Edits to an antibody Fv against a Coriobacteriia response regulator

A helix-borne tyrosine, able both to pack through its ring and to hydrogen bond through its hydroxyl, is the most distinctive residue of this site on a response regulator transcription factor from Coriobacteriia. The binder is an antibody Fv, numbered sequentially along each chain. All structures are models, and every effect on binding is judged from a prediction of the interface, not measured.

Target sequence: MPHRGAYYGLTEREIDVMHLFATGRTAARVREELVISAGTVNTHALHIYQKMDVHSRQELIEKVAAADLDAMVR

Starting Fv: VH: QVQLVQSGAEVKKPGSSVKVSCKASGYTITYDWVHWVRQAPGQGLEWMGWIDPGYDIIQYNEKFKGRVTITADKSTSTAYMELSSLRSEDTAVYYCARINSDSSYWGQGTTVTVSS VL: DIQMTQSPSSLSASVGDRVTITCKASQNIGSKLAWYQQKPGKAPKSLISSANILQSGVPSRFSGSGSGTDFTLTISSLQPEDFATYFCQQFSNLTYTFGQGTKVEIK

The two are predicted to dock like this:
């Protein structure tokens, strides 16, 4: 199924980070699961926030949930 | 009610550091970014940076990068701003704020005076 | 970096006057602009979000307009309690920038 993250122009790595954030993962857990530095997580998150035009974690969760629901009903 | 309550006024010497706290109540601190904005006497508002407390994602105003550290403690629902290598021009009221496209809520401000 | 320039820096007006304050962005910010009112010794208060959306509890004499780079705050009939400094603020990127402020004085 196509991910809404690709619709926002997210890279494959940004989609991975986005989904971990949306599931409630901490930044530390994201670093551990993806084996990347804190600075790299921050950079990915800033790009995600900018590309999705989100200004809160709740907005991110809502936009991801809306995209997943839309993909299901398609 | 949403409230942001800041730590008290501080008098500091040049070259030292100050750490201002901002305790949030009436909402989950991880749901909104916390901004830091300062205002020197008789001057306008100057944005210093924000933190997403849920993930410790931070953006700084480049002017302050290297001197400012913004953090948050989710367990106490408190954000912090630390400014180092203080100079007299850092004398200002420092505000924390919850700013988004729908609303803004501001702390009462913390006066920091830097004098020799 | 996005710079915000307000005009005028200060103005004097009489109760009942129509007051207009402008804000210019150094690049296109769409409608991602807010207006704030600040009275001496107080934290800023949000008046307008997203260029033209009046915040709850703000009197209807306040209105905002514009998009792109040119924005206007209008007070249709100035009241004594409107003595304050007004700031615009862009939020079109992950950085946030305030204009330098406009002081409104009653004459």
């Amino acid at each position: 199924m196509p991910h809404r993250g690709a619709y926002y122009g997210l890279t494959e790595r940004e989609i991975d980070v986005m989904h971990l954030f949306a599931t409630g993962r901490t930044a530390a857990r994201v670093r551990e699961e993806l084996v990347i530095s804190a600075g790299t997580v921050n950079t990915h998150a800033l790009h995600i926030y900018q590309k999705m035009d989100v200004h809160s974690r709740q907005e991110l969760i809502e936009k991801v949930a809306a995209a997943d629901l839309d993909a299901m009903v398609r | 009610q949403v409230q942001l309550v800041q730590s008290g006024a501080e008098v500091k010497k040049p070259g030292s550091s100050v750490k201002v706290s901002c305790k949030a109540s009436g909402y989950t601190i991880t749901y909104d970014w916390v901004h830091w904005v300062r205002q020197a006497p008789g001057q306008g508002l100057e944005w210093m940076g924000w933190i997403d407390p849920g993930y410790d994602i931070i953006q700084y105003n480049e002017k302050f990068k290297g001197r400012v550290t913004i953090t948050a403690d989710k367990s106490t629902s408190t954000a912090y701003m630390e400014l180092s290598s203080l100079r007299s021009e850092d004398t200002a009221v420092y505000y924390c704020a919850r700013i988004n496209s729908d609303s803004s809520y501001w702390g009462q401000g913390t006066t920091v005076t830097v004098s020799s | 970096d996005i710079q915000m320039t307000q005009s005028p820096s200060s103005l004097s007006a009489s109760v009942g006057d129509r007051v207009t304050i402008t804000c210019k962005a150094s690049q296109n910010i769409g409608s991602k602009l807010a207006w704030y009112q600040q009275k001496p010794g107080k934290a800023p208060k949000s008046l307008i979000s997203s260029a033209n959306i009046l915040q709850s509890g703000v009197p209807s004499r306040f209105s905002g307009s514009g998009s792109g780079t040119d924005f206007t705050l209008t007070i249709s009939s100035l009241q004594p309690e409107d003595f304050a400094t007004y700031f615009c603020q862009q939020f079109s990127n992950l950085t946030y920038t305030f204009g330098q402020g406009t002081k409104v004085e009653i004459k």

In the starting model, target Tyr49 touches heavy Trp33, Trp50, Asp52 and Ile57 and light Leu94. Binder residues are labelled heavy or light, and the parent sequence is the best design at the time of each trial.

1. Changing heavy threonine 30 to alanine, tyrosine 55 to aspartate and isoleucine 57 to leucine, with light leucine 94 to phenylalanine, makes predicted binding much weaker. No reliable pose emerges. In the parent sequence, heavy Tyr55 and Ile57 both lie against target Phe21. A carboxylate may suit that nonpolar surface poorly, but the four edits cannot be separated.

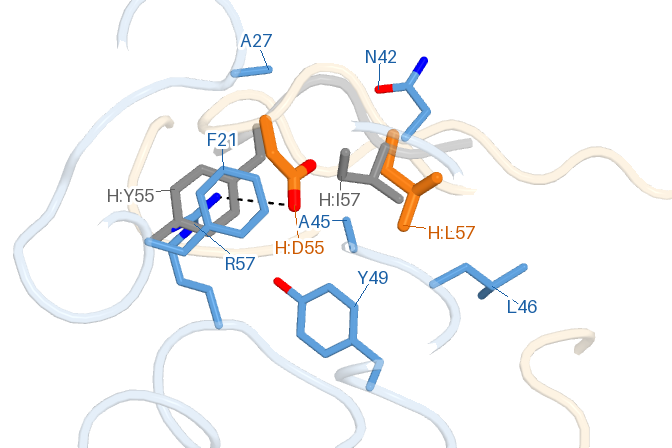
Heavy tyrosine 55 to aspartate and isoleucine 57 to leucine near target Phe21 and Tyr49, with old side chains gray, new ones orange and target residues blue. Throughout, dashed lines are the polar contacts of just the one model drawn; the text goes by what most predictions agree on, which may be fewer bonds.

2. Heavy aspartate 52 to tyrosine is predicted to be strongly deleterious. The aspartate, in CDR-H2, hydrogen bonds to target Tyr49, whereas the variant cannot be placed with confidence. A bulky ring probably does not fit where the short acid sits.

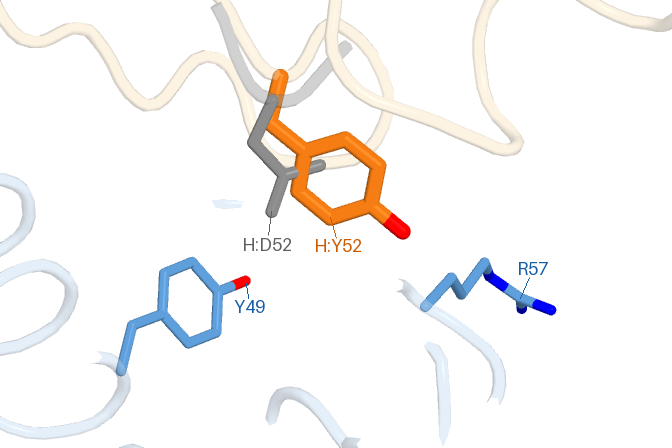
Heavy aspartate 52 to tyrosine, with target Tyr49 and Arg57.

3. Light asparagine 93 to threonine leaves predicted affinity essentially unchanged. Both side chains only graze target Gln50 from CDR-L3, and threonine also brushes His55. Light Tyr96 gains a hydrogen bond to target His55 without evident benefit. The parent sequence is retained.

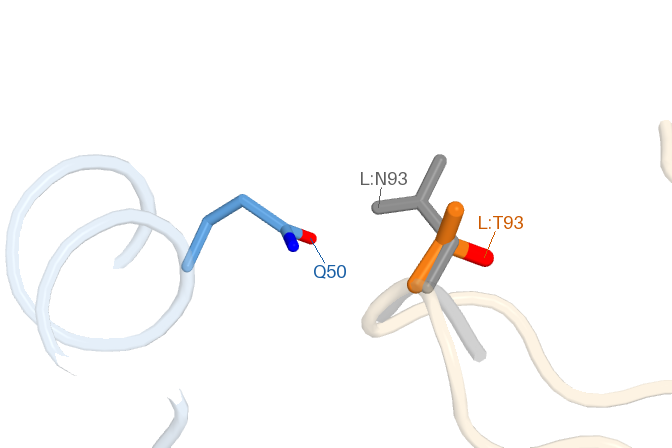
Light asparagine 93 to threonine, with target Gln50.

4. With heavy isoleucine 57 to glutamate and light phenylalanine 91 to glutamate, predicted affinity decreases sharply. The complex has no dependable pose. Heavy Ile57 had nestled among target Phe21, Asn42, Ala45, Leu46 and Tyr49, while light Phe91 only skimmed target His55. Burying a charge in that largely hydrophobic patch is the likelier cause, though neither edit is tested alone.

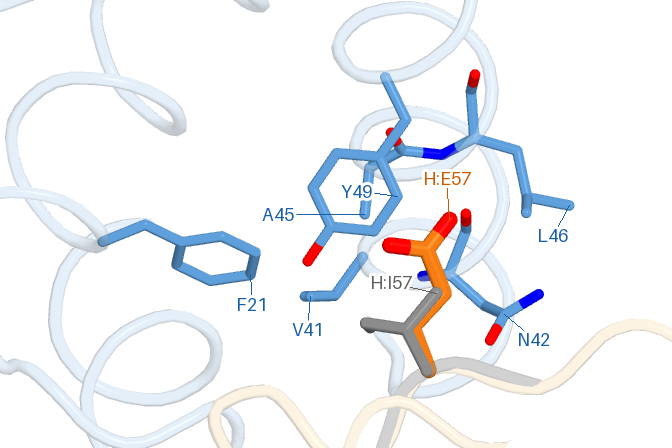
Heavy isoleucine 57 to glutamate, overlaid on the parent pose, with target Phe21, Ala45, Leu46 and Tyr49.

5. Heavy tyrosine 31 to isoleucine with light tyrosine 96 to isoleucine is predicted to be neutral. Heavy position 31 stays in faint contact with target Arg57 and Gln58. Light position 96 loses its slight contact with target His55, and the heavy Thr30 backbone gains a hydrogen bond to target Arg57. Neither ring seems essential here, and the edits are not kept.

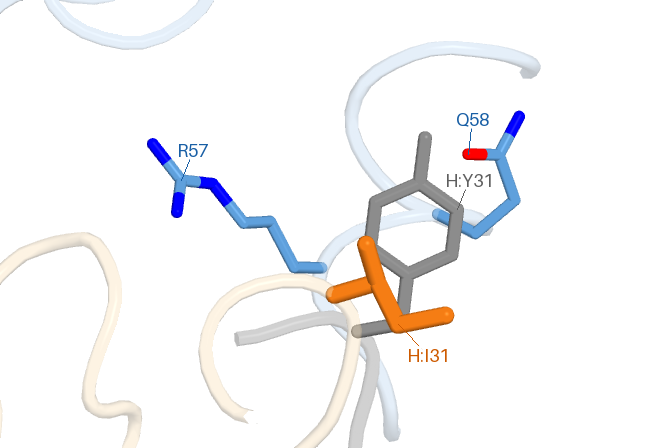
Heavy tyrosine 31 to isoleucine, with target Arg57 and Gln58.

6. Predicted binding holds steady after heavy isoleucine 58 to threonine. Both residues hydrogen bond to target Asn42 through their backbone, which likely explains why the side chain matters little. The parent sequence stands.

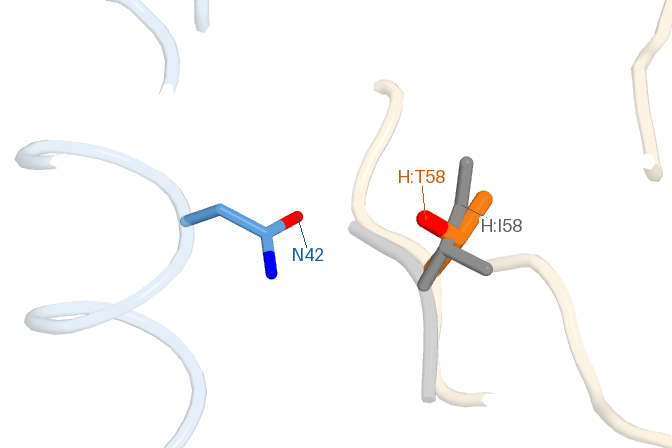
Heavy isoleucine 58 to threonine, with target Asn42.

7. Heavy tyrosine 55 to arginine is neither a better nor a poorer predicted binder. Tyrosine hydrogen bonds to target Arg57 and the Phe21 backbone. Arginine loses both bonds but still packs against those residues, and it adds a main-chain bond to target Ala27. That gain may offset the lost bonds and the like charge of target Arg57 nearby. The edit is set aside.

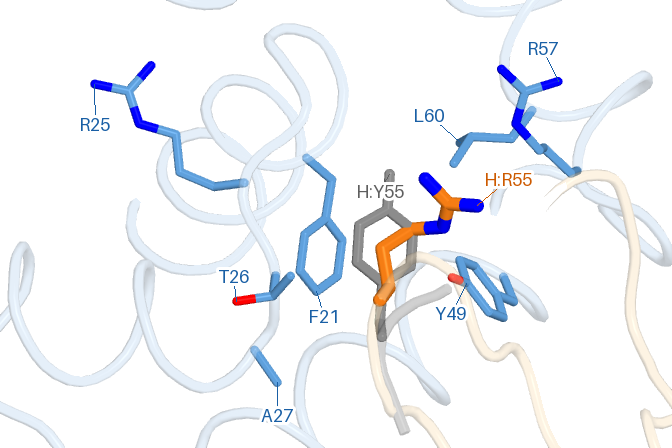
Heavy tyrosine 55 to arginine, with target Phe21, Ala27 and Arg57.

8. Heavy threonine 30 to aspartate and aspartate 56 to glutamine together have no appreciable effect on predicted affinity. Heavy Asp30 turns a glancing contact with target Arg57 into a hydrogen bond from its backbone. Heavy Gln56 brushes target Ala27 as well as Asn42, which the aspartate also grazed. Both positions appear peripheral, and neither edit is retained.

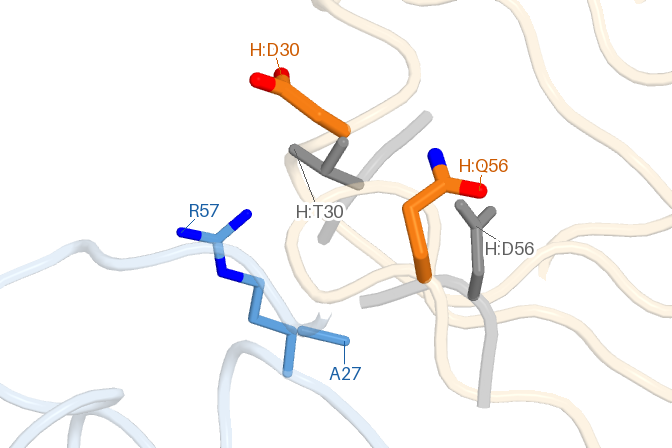
Heavy threonine 30 to aspartate and aspartate 56 to glutamine, with target Ala27 and Arg57.

9. Combining heavy threonine 30 to isoleucine, aspartate 32 to methionine, aspartate 52 to glutamate and aspartate 56 to arginine gives a far poorer predicted binder. Its placement is uncertain. Of the replaced residues, only heavy Asp52 made a substantial contact, the bond to target Tyr49. Lengthening it may be costly, as trial 2 suggests, but removing two other acids could also matter.

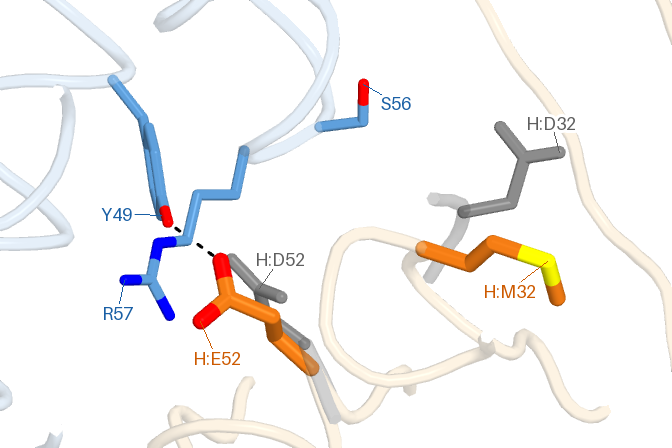
Heavy aspartate 52 to glutamate and aspartate 32 to methionine, with target Tyr49, Ser56 and Arg57.

10. Heavy tryptophan 33 to histidine is expected to hurt binding. The CDR-H1 indole spans target Tyr49, Val54, His55 and Ser56, and without it no trustworthy pose is found. The smaller, more polar imidazole presumably cannot cover the same surface.

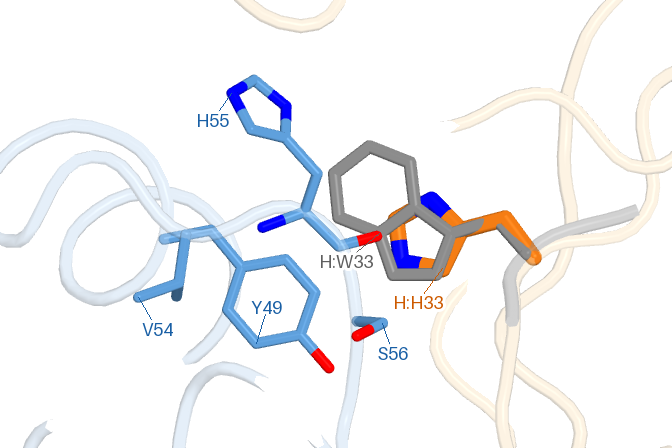
Heavy tryptophan 33 to histidine, with target Tyr49, Val54, His55 and Ser56.

11. On changing heavy tyrosine 55 to isoleucine, predicted affinity increases. Isoleucine keeps the contact with target Phe21 but leaves Arg57 for the Gly24, Arg25 and Thr26 loop, and forms a main-chain bond with Ala27. Heavy Tyr31 and Asp32 gain hydrogen bonds to target Gln58 and Arg57, respectively. Heavy Asp52 loses its bond to target Tyr49, and heavy Ile57 its packing against target Leu46. A compact, branched side chain appears to seat better against the loop. This variant becomes the parent sequence.

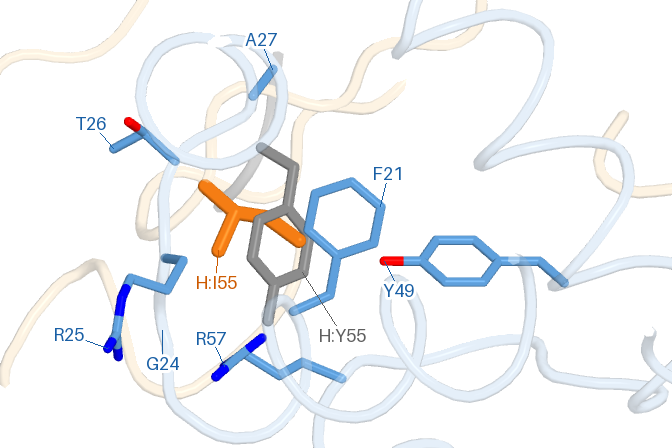
Heavy tyrosine 55 to isoleucine, with target Phe21, Gly24, Arg25, Thr26 and Ala27.

12. Heavy isoleucine 58 to histidine is predicted to be neutral. As in trial 6, the backbone bond to target Asn42 survives a change of side chain. The edit is not carried forward.

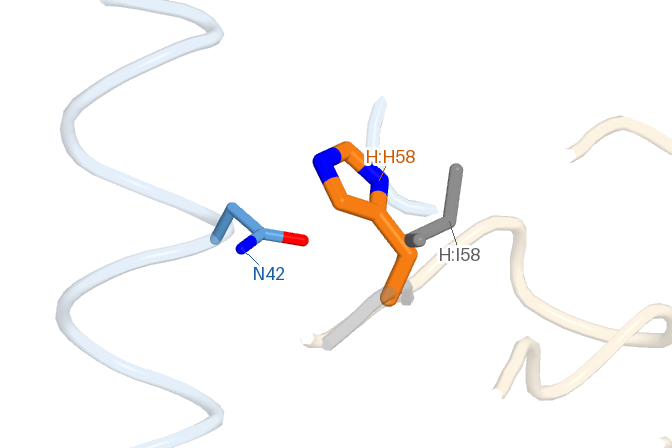
Heavy isoleucine 58 to histidine, with target Asn42.

13. Heavy tyrosine 31 to leucine, aspartate 32 to glutamine and isoleucine 57 to leucine, plus light leucine 94 to serine, yield a better predicted binder. Heavy Leu31 forms main-chain bonds with target Arg57 and Gln58, and heavy Gln32 bonds to target Gln58 in place of the aspartate's contacts with Ser56 and Arg57. Heavy Leu57 keeps target Phe21 and Ala45 while exchanging Asn42 for Ala27 and Tyr49. Light Ser94 largely gives up the packing against target Leu46, Tyr49 and Gln50.

Heavy Gln59 and light Tyr96 gain hydrogen bonds to the target Asn42 backbone and His55, respectively. Heavy Asp52 loses a salt bridge to target Arg57, and heavy Trp33 and Trp50 shed some packing. The new polar contacts may outweigh these losses, but no single edit can be credited. All four enter the parent sequence.

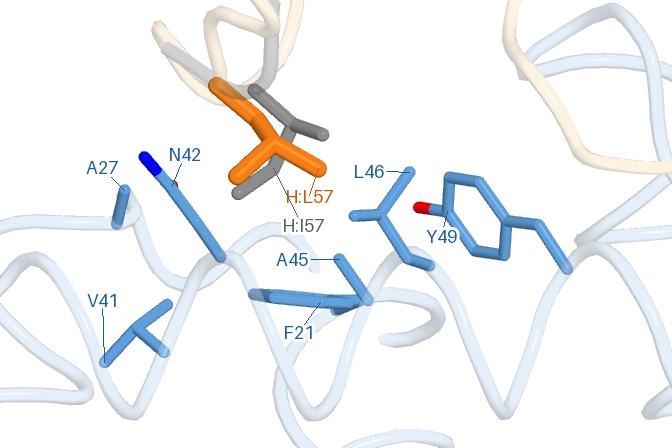
Heavy isoleucine 57 to leucine, with target Phe21, Ala27, Ala45 and Tyr49.

14. Predicted binding is stronger with light serine 92 to phenylalanine and asparagine 93 to threonine. Light Phe92 rests against target Gln50, which serine hardly reached, while light Thr93 withdraws from the packing that asparagine now makes there. Light Tyr96 adds packing against target His55. The threonine was neutral in trial 3, which points toward the new ring, although the parent sequence then was different. Both edits are kept.

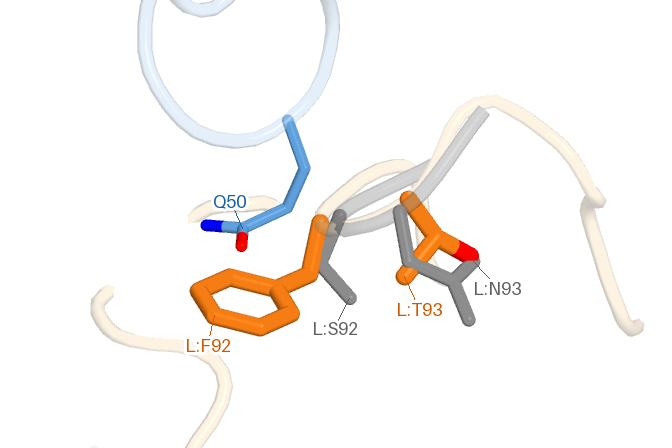
Light serine 92 to phenylalanine and asparagine 93 to threonine, with target Gln50.

15. Heavy isoleucine 55 to glutamine, aspartate 56 to arginine and serine 101 to tyrosine, with light phenylalanine 91 to leucine, are expected to hurt binding badly. Heavy Gln55 trades packing against target Gly24 and Arg25 for hydrogen bonds to Arg57 and the Arg25 backbone. Heavy position 56 remains marginal. Heavy Tyr101, in CDR-H3, packs against target Glu59 and bonds to it through the backbone, replacing the serine's bond. Light Leu91 lacks the phenylalanine's backbone bond to target His55, and heavy Gln59 releases target Asn42. The added bonds apparently do not repay the losses, and the responsible edit is unresolved.

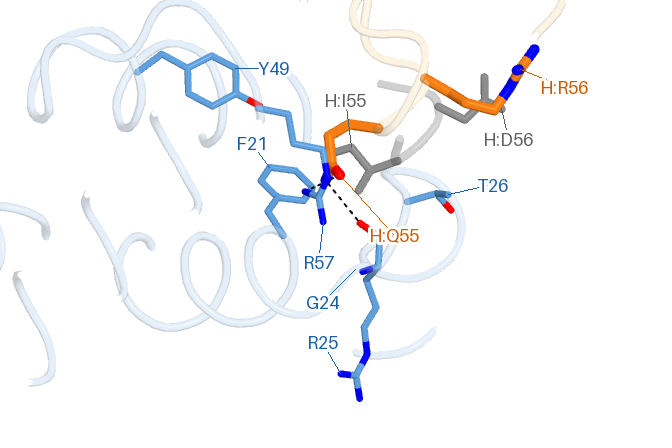
Heavy isoleucine 55 to glutamine and aspartate 56 to arginine, with target Phe21, Gly24, Arg25 and Arg57.

16. Reverting heavy isoleucine 55 to tyrosine makes predicted affinity decrease steeply. The ring bonds to the target Phe21 backbone and packs against Phe21, Arg57 and Leu60, but abandons Gly24 and Arg25. Heavy Trp33 loses target Val54, while heavy Thr30 and Ser101 gain backbone bonds to the target. The main-chain bond to target Ala27 persists, so the fit against the loop is the more plausible source of isoleucine's advantage. The parent sequence keeps isoleucine.

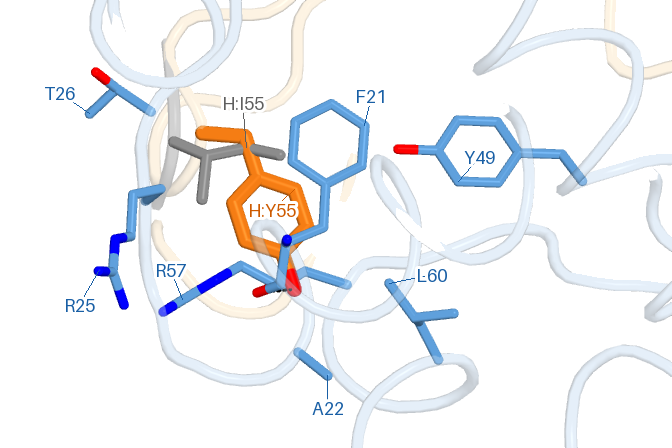
Heavy isoleucine 55 to tyrosine, with target Phe21, Arg25, Arg57 and Leu60.

17. Heavy aspartate 52 to glutamate, isoleucine 55 to leucine and leucine 57 to lysine, together with light phenylalanine 92 to serine, are predicted to be severely deleterious. No pose is credible. The edits lengthen the acid beside target Arg57, reshape the contact with the Gly24 loop, put a charge in the Phe21 patch and remove the ring from Gln50. Any of these could contribute.

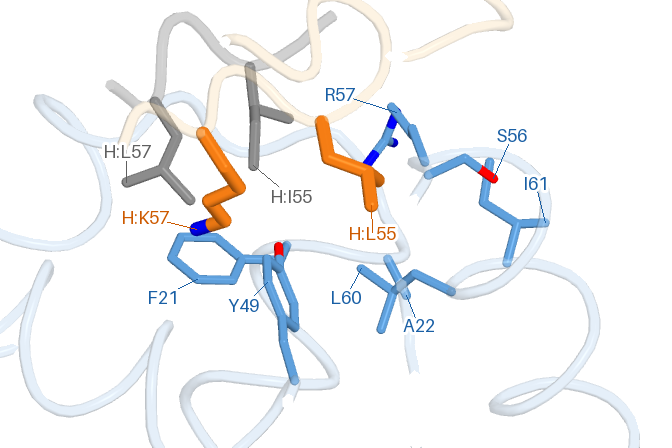
Heavy isoleucine 55 to leucine and leucine 57 to lysine, overlaid on the parent pose, with target Phe21, Tyr49 and Arg57.

18. Predicted binding is far weaker after heavy leucine 31 to serine and isoleucine 55 to arginine. The model settles on no convincing pose. Heavy Leu31 bonded to target Arg57 and Gln58 through its main chain, so its contacts do not explain the drop. Arginine only matched tyrosine in trial 7, making the loss of heavy Ile55 a reasonable but unisolated suspect.

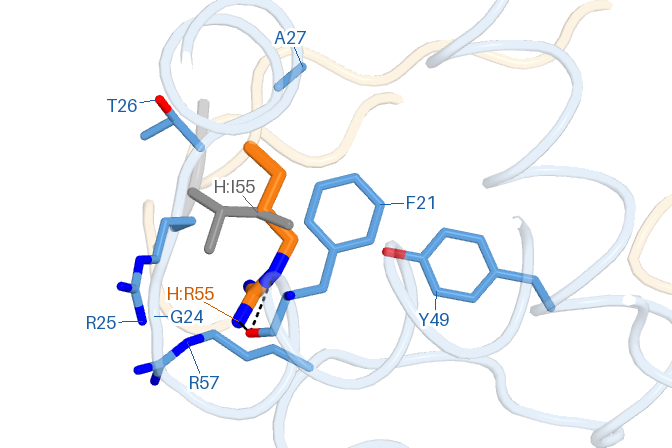
Heavy isoleucine 55 to arginine, with target Phe21, Gly24, Arg25 and Arg57.

The best design is that of trial 14, a far better predicted binder than the start, with a confidently modelled interface. It carries heavy Leu31, Gln32, Ile55 and Leu57 and light Phe92, Thr93 and Ser94.

Final Fv: VH: QVQLVQSGAEVKKPGSSVKVSCKASGYTITLQWVHWVRQAPGQGLEWMGWIDPGIDLIQYNEKFKGRVTITADKSTSTAYMELSSLRSEDTAVYYCARINSDSSYWGQGTTVTVSS VL: DIQMTQSPSSLSASVGDRVTITCKASQNIGSKLAWYQQKPGKAPKSLISSANILQSGVPSRFSGSGSGTDFTLTISSLQPEDFATYFCQQFFTSTYTFGQGTKVEIK

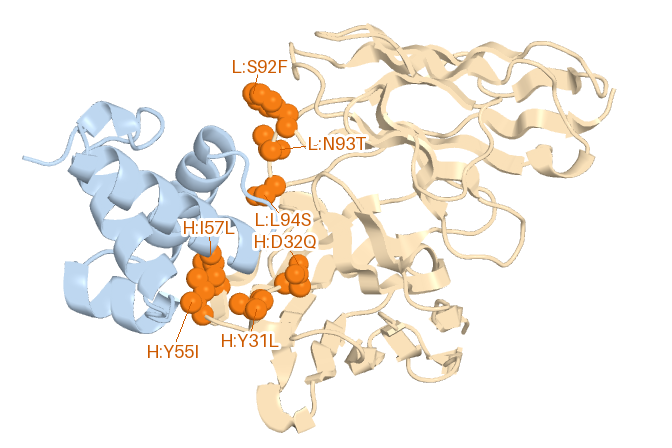
The final complex, with the target pale blue, the binder pale orange and side chains that differ from the start as orange spheres.

The predictions favor a hydrophobic center: a broad indole at heavy 33 over target Tyr49 and Val54 to Ser56, isoleucine at heavy 55 against target Phe21 and the Gly24 loop, and an aliphatic residue at heavy 57 among target Phe21, Ala45 and Tyr49. Heavy 52 is best left as a short aspartate. Around this center, the favored design hydrogen bonds to target Gln58 through heavy 31 and 32, to Asn42 through heavy 58 and 59, and to Glu59 through heavy Ser101. Light Lys32 pairs with target Asp53, and aromatic residues at light 91, 92 and 96 cover target His55 and Gln50, although these contacts are not individually tested. Heavy 58 and light 93 tolerate the substitutions tried. The predictions argue against shrinking heavy Trp33, enlarging heavy Asp52 or restoring tyrosine at heavy 55 and, on evidence from combined edits only, against charge at heavy 57.